# Side-chain swaps in a minibinder against a DUF3168 domain-containing protein

The starting design is a 71-residue minibinder that lays its first strand alongside a strand of its target, a DUF3168 domain-containing protein.

Target sequence: MKNLRPVILQAFESNQELVSILGGKRFYYQKAKNAEELPRITFFELNNVPDSFADDEEIASEITFQIDIWSKNSTTVIHTKVNEIMKTIGFSRYAVADLYEDDTKIFHYAMRFRKLEEEV

Starting binder: NIEYYYFTMYFLEDARALYERYLGWFRNEDARLGMEIETDVEVDDEGDIWNVIRVKAPSSALPEIRALRRQ

Predicted structure:
């Protein structure tokens, strides 16, 4: 199983347009240290599930990540850029949820991405 | 007064199992949590087909919905 956390983080932190949109390198694995930092991005790996086998051996696996964006304003510019960046590192988006959190007055955009990794 | 919030979930057509899991949860819990659930199908600019769940939910349901989105 490959670890794609550093790949995603590097892709986000090296993209100056995304960093500028966020006002800094506001990318955190699983949880941000400061929940009031807005806008911010968190990401985490979902369970890896084997995608295909030969002779009961895994020959490819699907690696999935969830990317969550929190912002006081529309997430459109941010999630569009995130999608573009994730495509450049071989991920495809397969699920989206768009929610306004009335109790905190925060827009929350969640995206799930998948990438097929060959084990051979 | 009860405030209702609207949110939308999108699932690519080949993510059928995930879509059916989320839809099943919403339909099973809708009476208990006061939610209204609608489904749709949308085609994006690239021609991909998405199954859509639109949810009308009271703010009291949001904690459970947030917990679900981590699965």
């Amino acid at each position: 199983m490959k670890n794609l956390r550093p790949v995603i983080l590097q892709a986000f932190e090296s993209n100056q347009e995304l960093v500028s949109i966020l006002g800094g390198k506001r990318f955190y694995y699983q949880k941000a240290k400061n929940a009031e930092e807005l806008p911010r991005i968190t990401f985490f790996e979902l369970n890896n599930v084997p995608d295909s086998f030969a002779d009961d051996e895994e020959i490819a696996s699907e690696i999935t990540f969830q990317i969550d964006i929190w912002s006081k304003n529309s997430t459109t510019v941010i999630h569009t850029k995130v999608n573009e960046i994730m495509k450049t590192i071989g991920f495809s988006r397969y699920a989206v949820a768009d929610l306004y959190e009335d109790d905190t007055k925060i827009f929350h955009y969640a995206m799930r991405f998948r990438k097929l990794e060959e084990e051979v | 007064n009860i405030e209702y919030y609207y949110f939308t979930m999108y699932f690519l057509e080949d993510a059928r199992a995930l879509y059916e899991r989320y839809l099943g949860w919403f339909r099973n819990e809708d009476a208990r949590l006061g939610m209204e659930i609608e489904t749709d199908v949308e085609v994006d600019d690239e021609g991909d087909i998405w199954n859509v769940i639109r949810v009308k939910a009271p703010s009291s349901a949001l904690p459970e919905i947030r917990a679900l989105r981590r699965q």

Nothing here comes from experiment: the structures and the effects on binding are all computed predictions.

Binder Thr8, Tyr10 and Leu12 form backbone hydrogen bonds with target Asp98, Val96 and Tyr94, respectively. Binder Leu12, Leu18 and Trp50 gather around target Tyr94, while salt bridges join binder Asp14 to target Arg114, binder Glu46 to target Lys87, and binder Arg66 to target Glu101 and Asp103. Each round alters the incumbent, the best design so far, and is judged against it.

## Round 1: Y4R

With Y4R introduced, predicted affinity for the target rises. Neither tyrosine nor arginine keeps a lasting target contact from this first-strand position. Elsewhere, binder Met9 and Leu62 settle against target Ala97 and Leu99, and binder Arg69 gains a backbone hydrogen bond to target Gln66, so the benefit may be indirect. Y4R is carried forward.

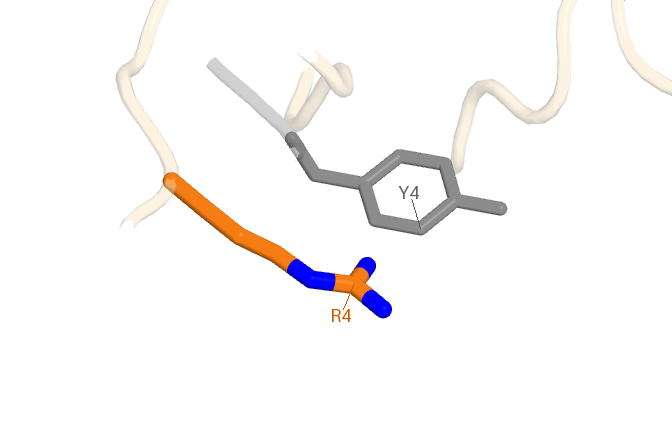
Y4R, with the old side chain gray and the new one orange; target residues, blue in close-ups, are too distant to appear here. Only one of the repeated predictions is pictured each time, with dashes for its possible hydrogen bonds; some don't hold up in repeat predictions, and the text doesn't count them.

## Round 2: D14W

Assuming the binder acquires D14W, the complex is expected to be far less stable. Binder Asp14, in a loop, pairs with target Arg114. Tryptophan rests against that arginine and target Tyr94 but has no charge to offer, and the added surface apparently cannot replace the salt bridge. Asp14 stays.

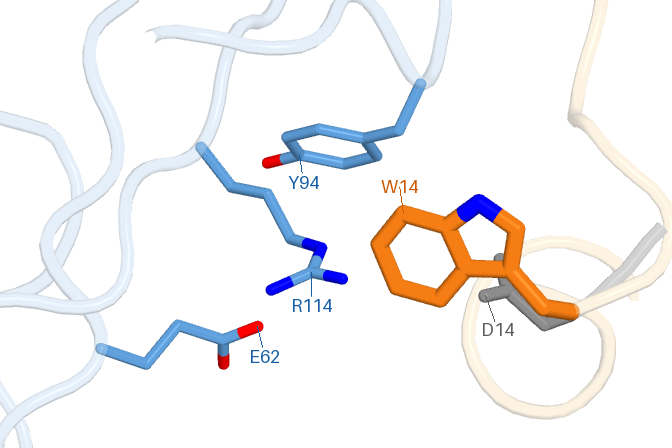
D14W beside target Glu62, Tyr94 and Arg114.

## Round 3: E3L

Computationally, the binder carrying E3L binds much less favorably than the incumbent. The loop glutamate has no consistent target partner, yet with leucine the binder can no longer be placed reliably. The contacts do not explain this, and the swap is dropped.

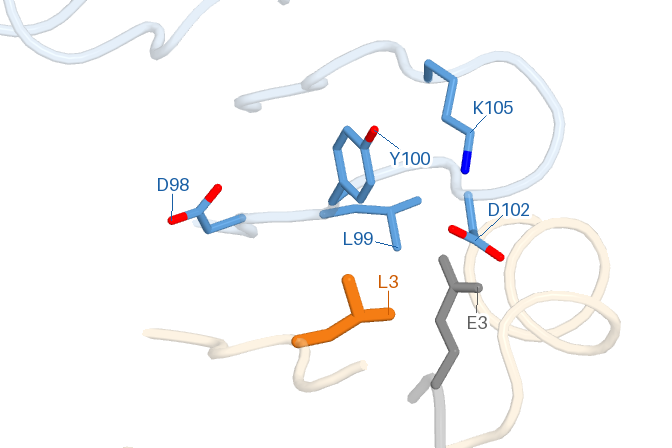
E3L laid onto the incumbent's pose, near target Tyr100, Asp102 and Lys105.

## Round 4: Y10S

As for Y10S, predicted binding suffers badly. Binder Tyr10 pairs with target Val96 through the backbone and also leans against it, whereas the serine variant's placement is uncertain. Serine retains the backbone groups, so the likely losses are the ring's packing and tyrosine's greater preference for strands. Tyr10 stays.

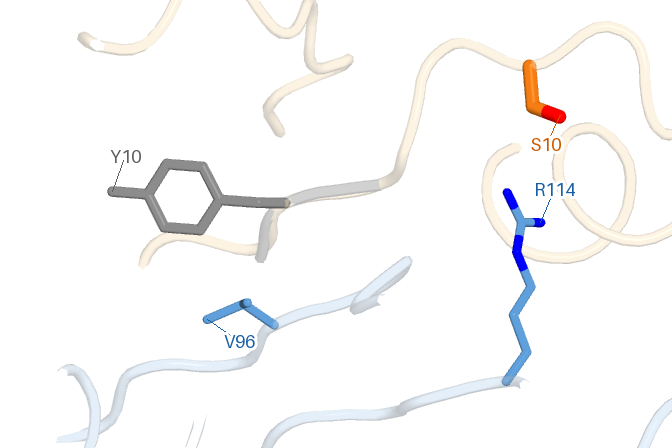
Y10S laid onto the incumbent's pose, with target Val96 and Arg114.

## Round 5: R66K

With R66K in place, modelled affinity holds steady. From the binder's second helix, lysine keeps arginine's salt bridge and packing with target Glu101 and also touches target Leu99. Either positive side chain seems to serve, and the incumbent keeps arginine.

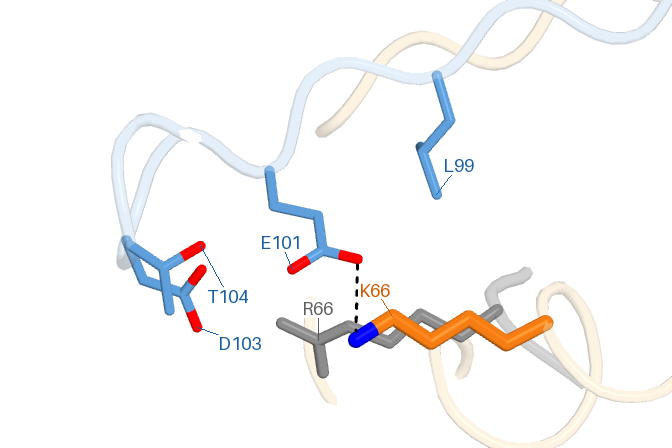
R66K among target Leu99, Glu101, Asp103 and Thr104.

## Round 6: E3R

If the binder acquires E3R, the complex is predicted to be about as stable as before. Unlike glutamate, arginine reaches target Asp102 and forms a salt bridge, but it also approaches the positive target Lys105. Attraction and repulsion may cancel. The swap is not kept.

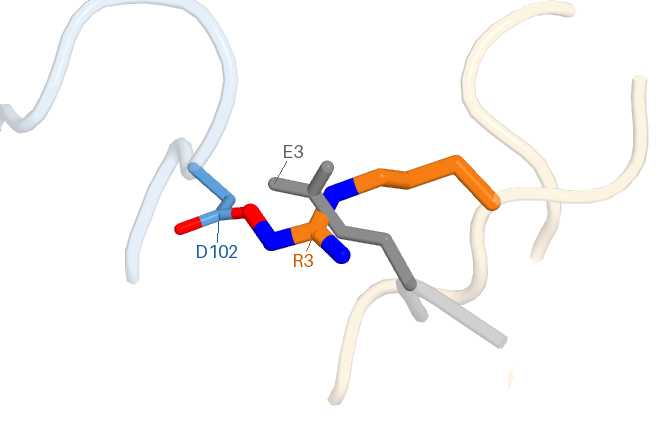
E3R near target Asp102, with the old binder laid onto the new pose.

## Round 7: Y6E

In the computed comparison, the binder carrying Y6E fares far worse than the incumbent. Binder Tyr6 only grazes target Asp98, Leu99 and Tyr100, yet glutamate leaves the complex without a dependable arrangement. It may weaken the binder's first strand or bring unwelcome charge toward an acidic stretch of the target. Tyr6 stays.

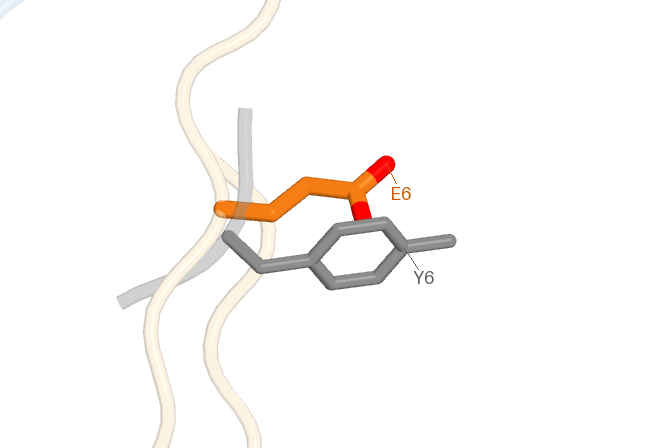
Y6E laid onto the incumbent's pose, with no target residue near enough to draw.

## Round 8: Y5I

In the case of Y5I, predicted binding improves. Both side chains lie against target Asp102, and binder Gln71 loses a backbone hydrogen bond to target Arg112, so the contacts offer no clear reason. Isoleucine branches close to the backbone, a shape that favors strands and may steady this one. Y5I joins the incumbent.

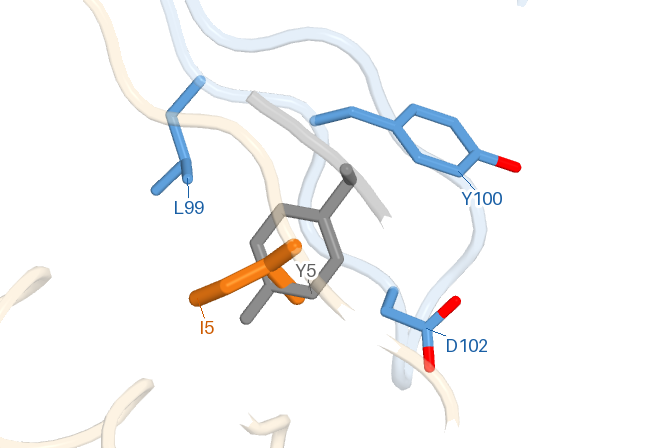
Y5I with target Leu99, Tyr100 and Asp102.

## Round 9: E3P and F7L

With E3P and F7L introduced together, predicted affinity rises. Binder Glu3 by now sits near the like-charged target Asp102; proline removes that charge and makes no lasting contact. In the first strand, leucine keeps phenylalanine's packing against target Ala97 and Leu99 but no longer touches Asp98.

Binder Arg4 gains salt bridges to target Asp102 and Asp103, while binder Leu62 and Arg69 let go of target Leu99 and Gln66. Better charge matching is a plausible cause, though neither swap can be credited alone. Both are carried forward.

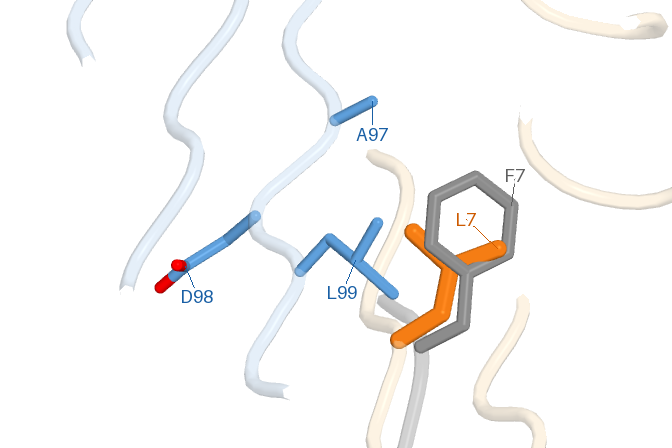
F7L against target Ala97, Asp98 and Leu99.

## Round 10: R69E

Assuming the binder takes on R69E, the modelled complex is about as stable as before. In the second helix, glutamate preserves arginine's hydrogen bond to target His108 and backbone bond to target Arg112, and adds a backbone bond to target Gln66. Binder Pro3 and Ile5 gain packing, but Arg4 loses its salt bridges. These shifts may offset one another, and the incumbent stands.

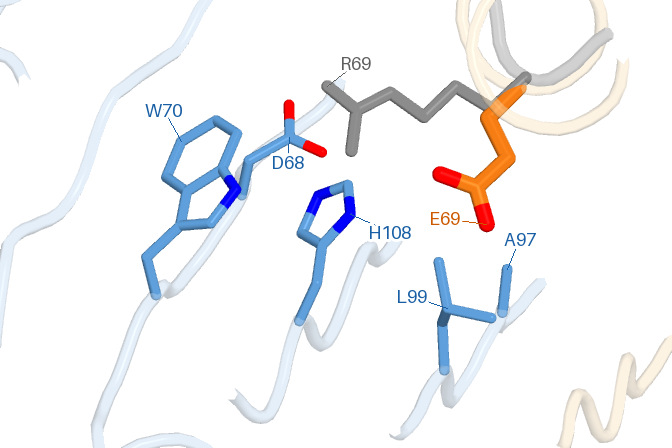
R69E amid target Asp68, Trp70, Ala97, Leu99 and His108.

## Round 11: R4K and L7H

Computationally, the binder carrying R4K and L7H binds less well than the incumbent. Lysine retains the backbone pairing with target Asp102 and the salt bridge to Asp103, but loses the bridge to Asp102. Histidine still covers target Ala97 and Leu99 and adds a hydrogen bond to the backbone of target Asp98. A polar ring may suit this nonpolar patch poorly, although the swaps' effects cannot be separated. Neither is kept.

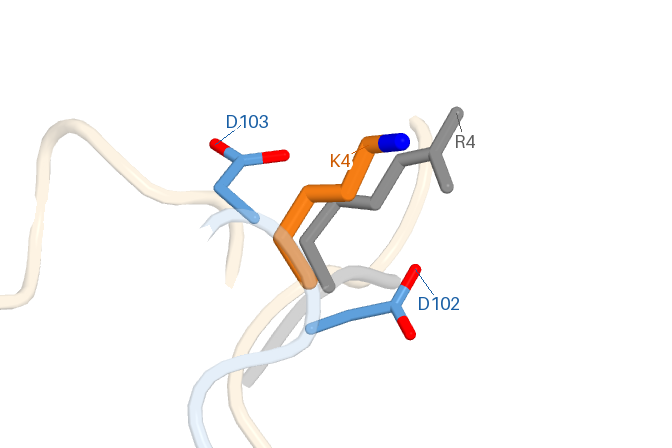
R4K beside target Asp102 and Asp103.

## Round 12: L7R and T8I

When it comes to L7R with T8I, predicted binding suffers greatly. Binder Arg7 leaves target Ala97 and Leu99, forms a salt bridge with target Asp98, and takes over the backbone pairing that binder Thr8 had there. Binder Ile8 meets target Ala97 instead, and binder Arg4, Tyr6 and Ser59 all lose contacts. This suggests that the paired strands slip out of register, a cost the new salt bridge does not repay. Both swaps are dropped.

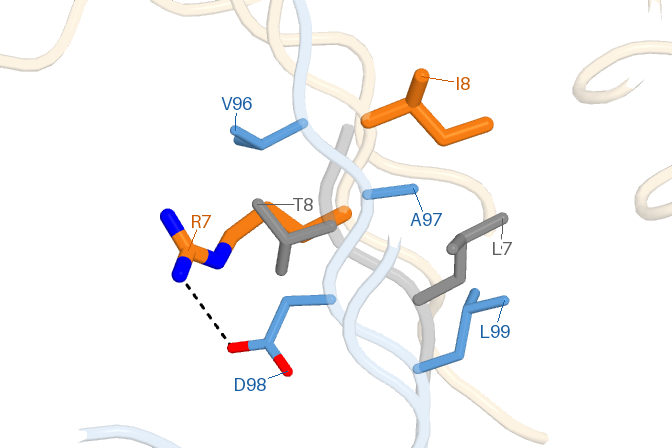
L7R and T8I along target Val96, Ala97, Asp98 and Leu99.

## Round 13: R69L

With R69L introduced, computed affinity increases. Arginine's links to target His108 and Arg112 give way to packing against target Ala97 and a backbone hydrogen bond to target Gln66. Since reversing the charge here makes little difference, the gain plausibly comes from nonpolar contact with the alanine. R69L enters the incumbent.

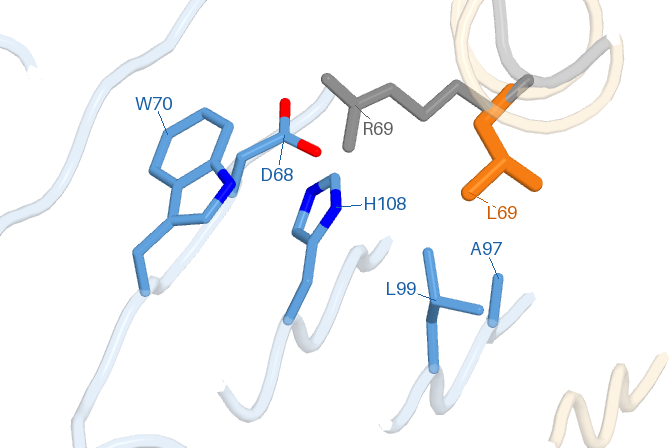
R69L amid target Asp68, Trp70, Ala97, Leu99 and His108.

## Round 14: L62Y

Should the binder acquire L62Y, the complex is expected to remain about as stable. Leucine, in the second helix, touches target Glu101, and tyrosine extends to target Leu99 as well. However, binder Ile5 loses its packing with Glu101, while binder Arg66 loses its salt bridge there and nears the positive target Arg40. The larger ring seems to cost as much as it adds, and Leu62 stays.

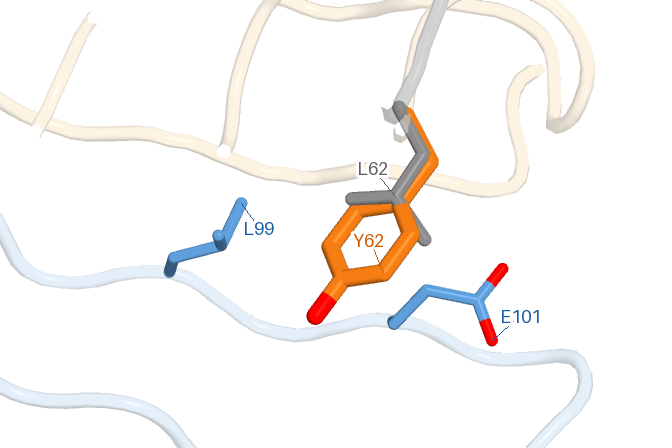
L62Y beside target Leu99 and Glu101.

## Round 15: R4H

By computation, the binder carrying R4H binds comparably to the incumbent. Histidine keeps the backbone pairing with target Asp102 but gives up the salt bridges to Asp102 and Asp103. Binder Pro3 and Ile5 gain packing as Tyr6 and Ser59 lose contacts. The bridges therefore appear dispensable when the backbone pairing holds and neighbors adjust. Arg4 stays.

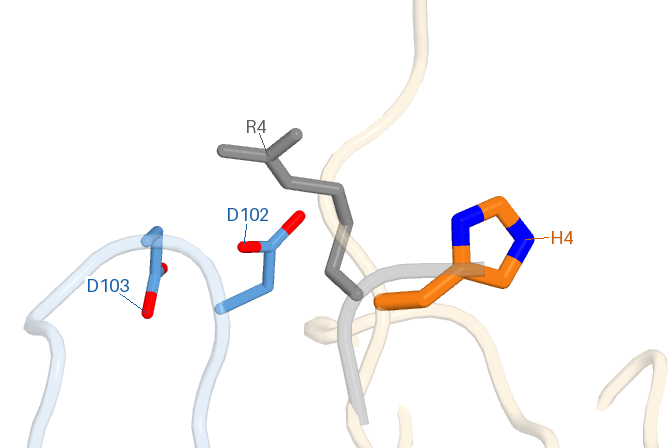
R4H near target Asp102 and Asp103.

## Round 16: R4L and L7Y

As for R4L with L7Y, predicted binding suffers severely. Binder Leu4 holds neither arginine's backbone pairing nor its salt bridges, and binder Tyr7 touches target Leu99 but not Ala97. Binder Tyr6 and Ser59 also lose contacts with target Tyr100 and Asp103. This end of the strand may be loosening, through either swap or both. Neither is kept.

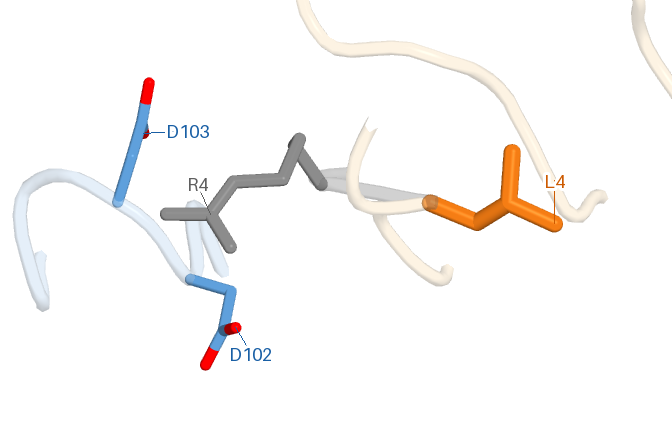
R4L with target Asp102 and Asp103.

## The final design: E3P, Y4R, Y5I, F7L and R69L

The best design overall is the incumbent from round 13. It is predicted to bind far better than the start, and its interface is modelled with confidence.

Final binder: NIPRIYLTMYFLEDARALYERYLGWFRNEDARLGMEIETDVEVDDEGDIWNVIRVKAPSSALPEIRALLRQ

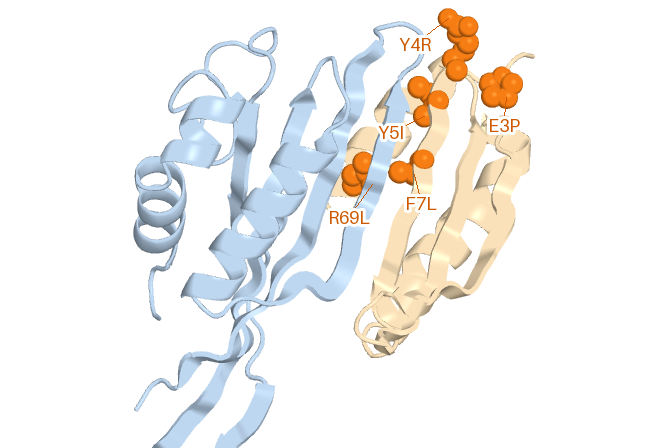
The final complex, with the target pale blue, the binder pale orange and side chains that differ from the start as orange spheres.

## What this target wants

The predictions favor a binder strand held in register, with binder positions 4, 6, 8, 10 and 12 pairing through the backbone with target Asp102, Tyr100, Asp98, Val96 and Tyr94. Side chains that suit strands fare well along it: tyrosine at 6 and 10, and isoleucine at 5.

Over target Ala97 and Leu99, they favor medium-sized nonpolar side chains, namely leucine at binder position 69 and, less certainly, at 7, which changes only in paired swaps. Around that patch they favor complementary charge: aspartate at binder 14 for target Arg114, and arginine or lysine at binder 66 for target Glu101. Facing the target's acidic loop, arginine or histidine serves at binder 4, with proline accepted at 3.

The predictions argue against trading the salt bridge at binder 14 for bulk, shrinking 10 to serine, or placing glutamate at 6 or leucine at 3. They also disfavor combinations that put a polar residue at 7, shift the strand's register or detach position 4. An added contact offers little when it brings like charges together or displaces an existing one.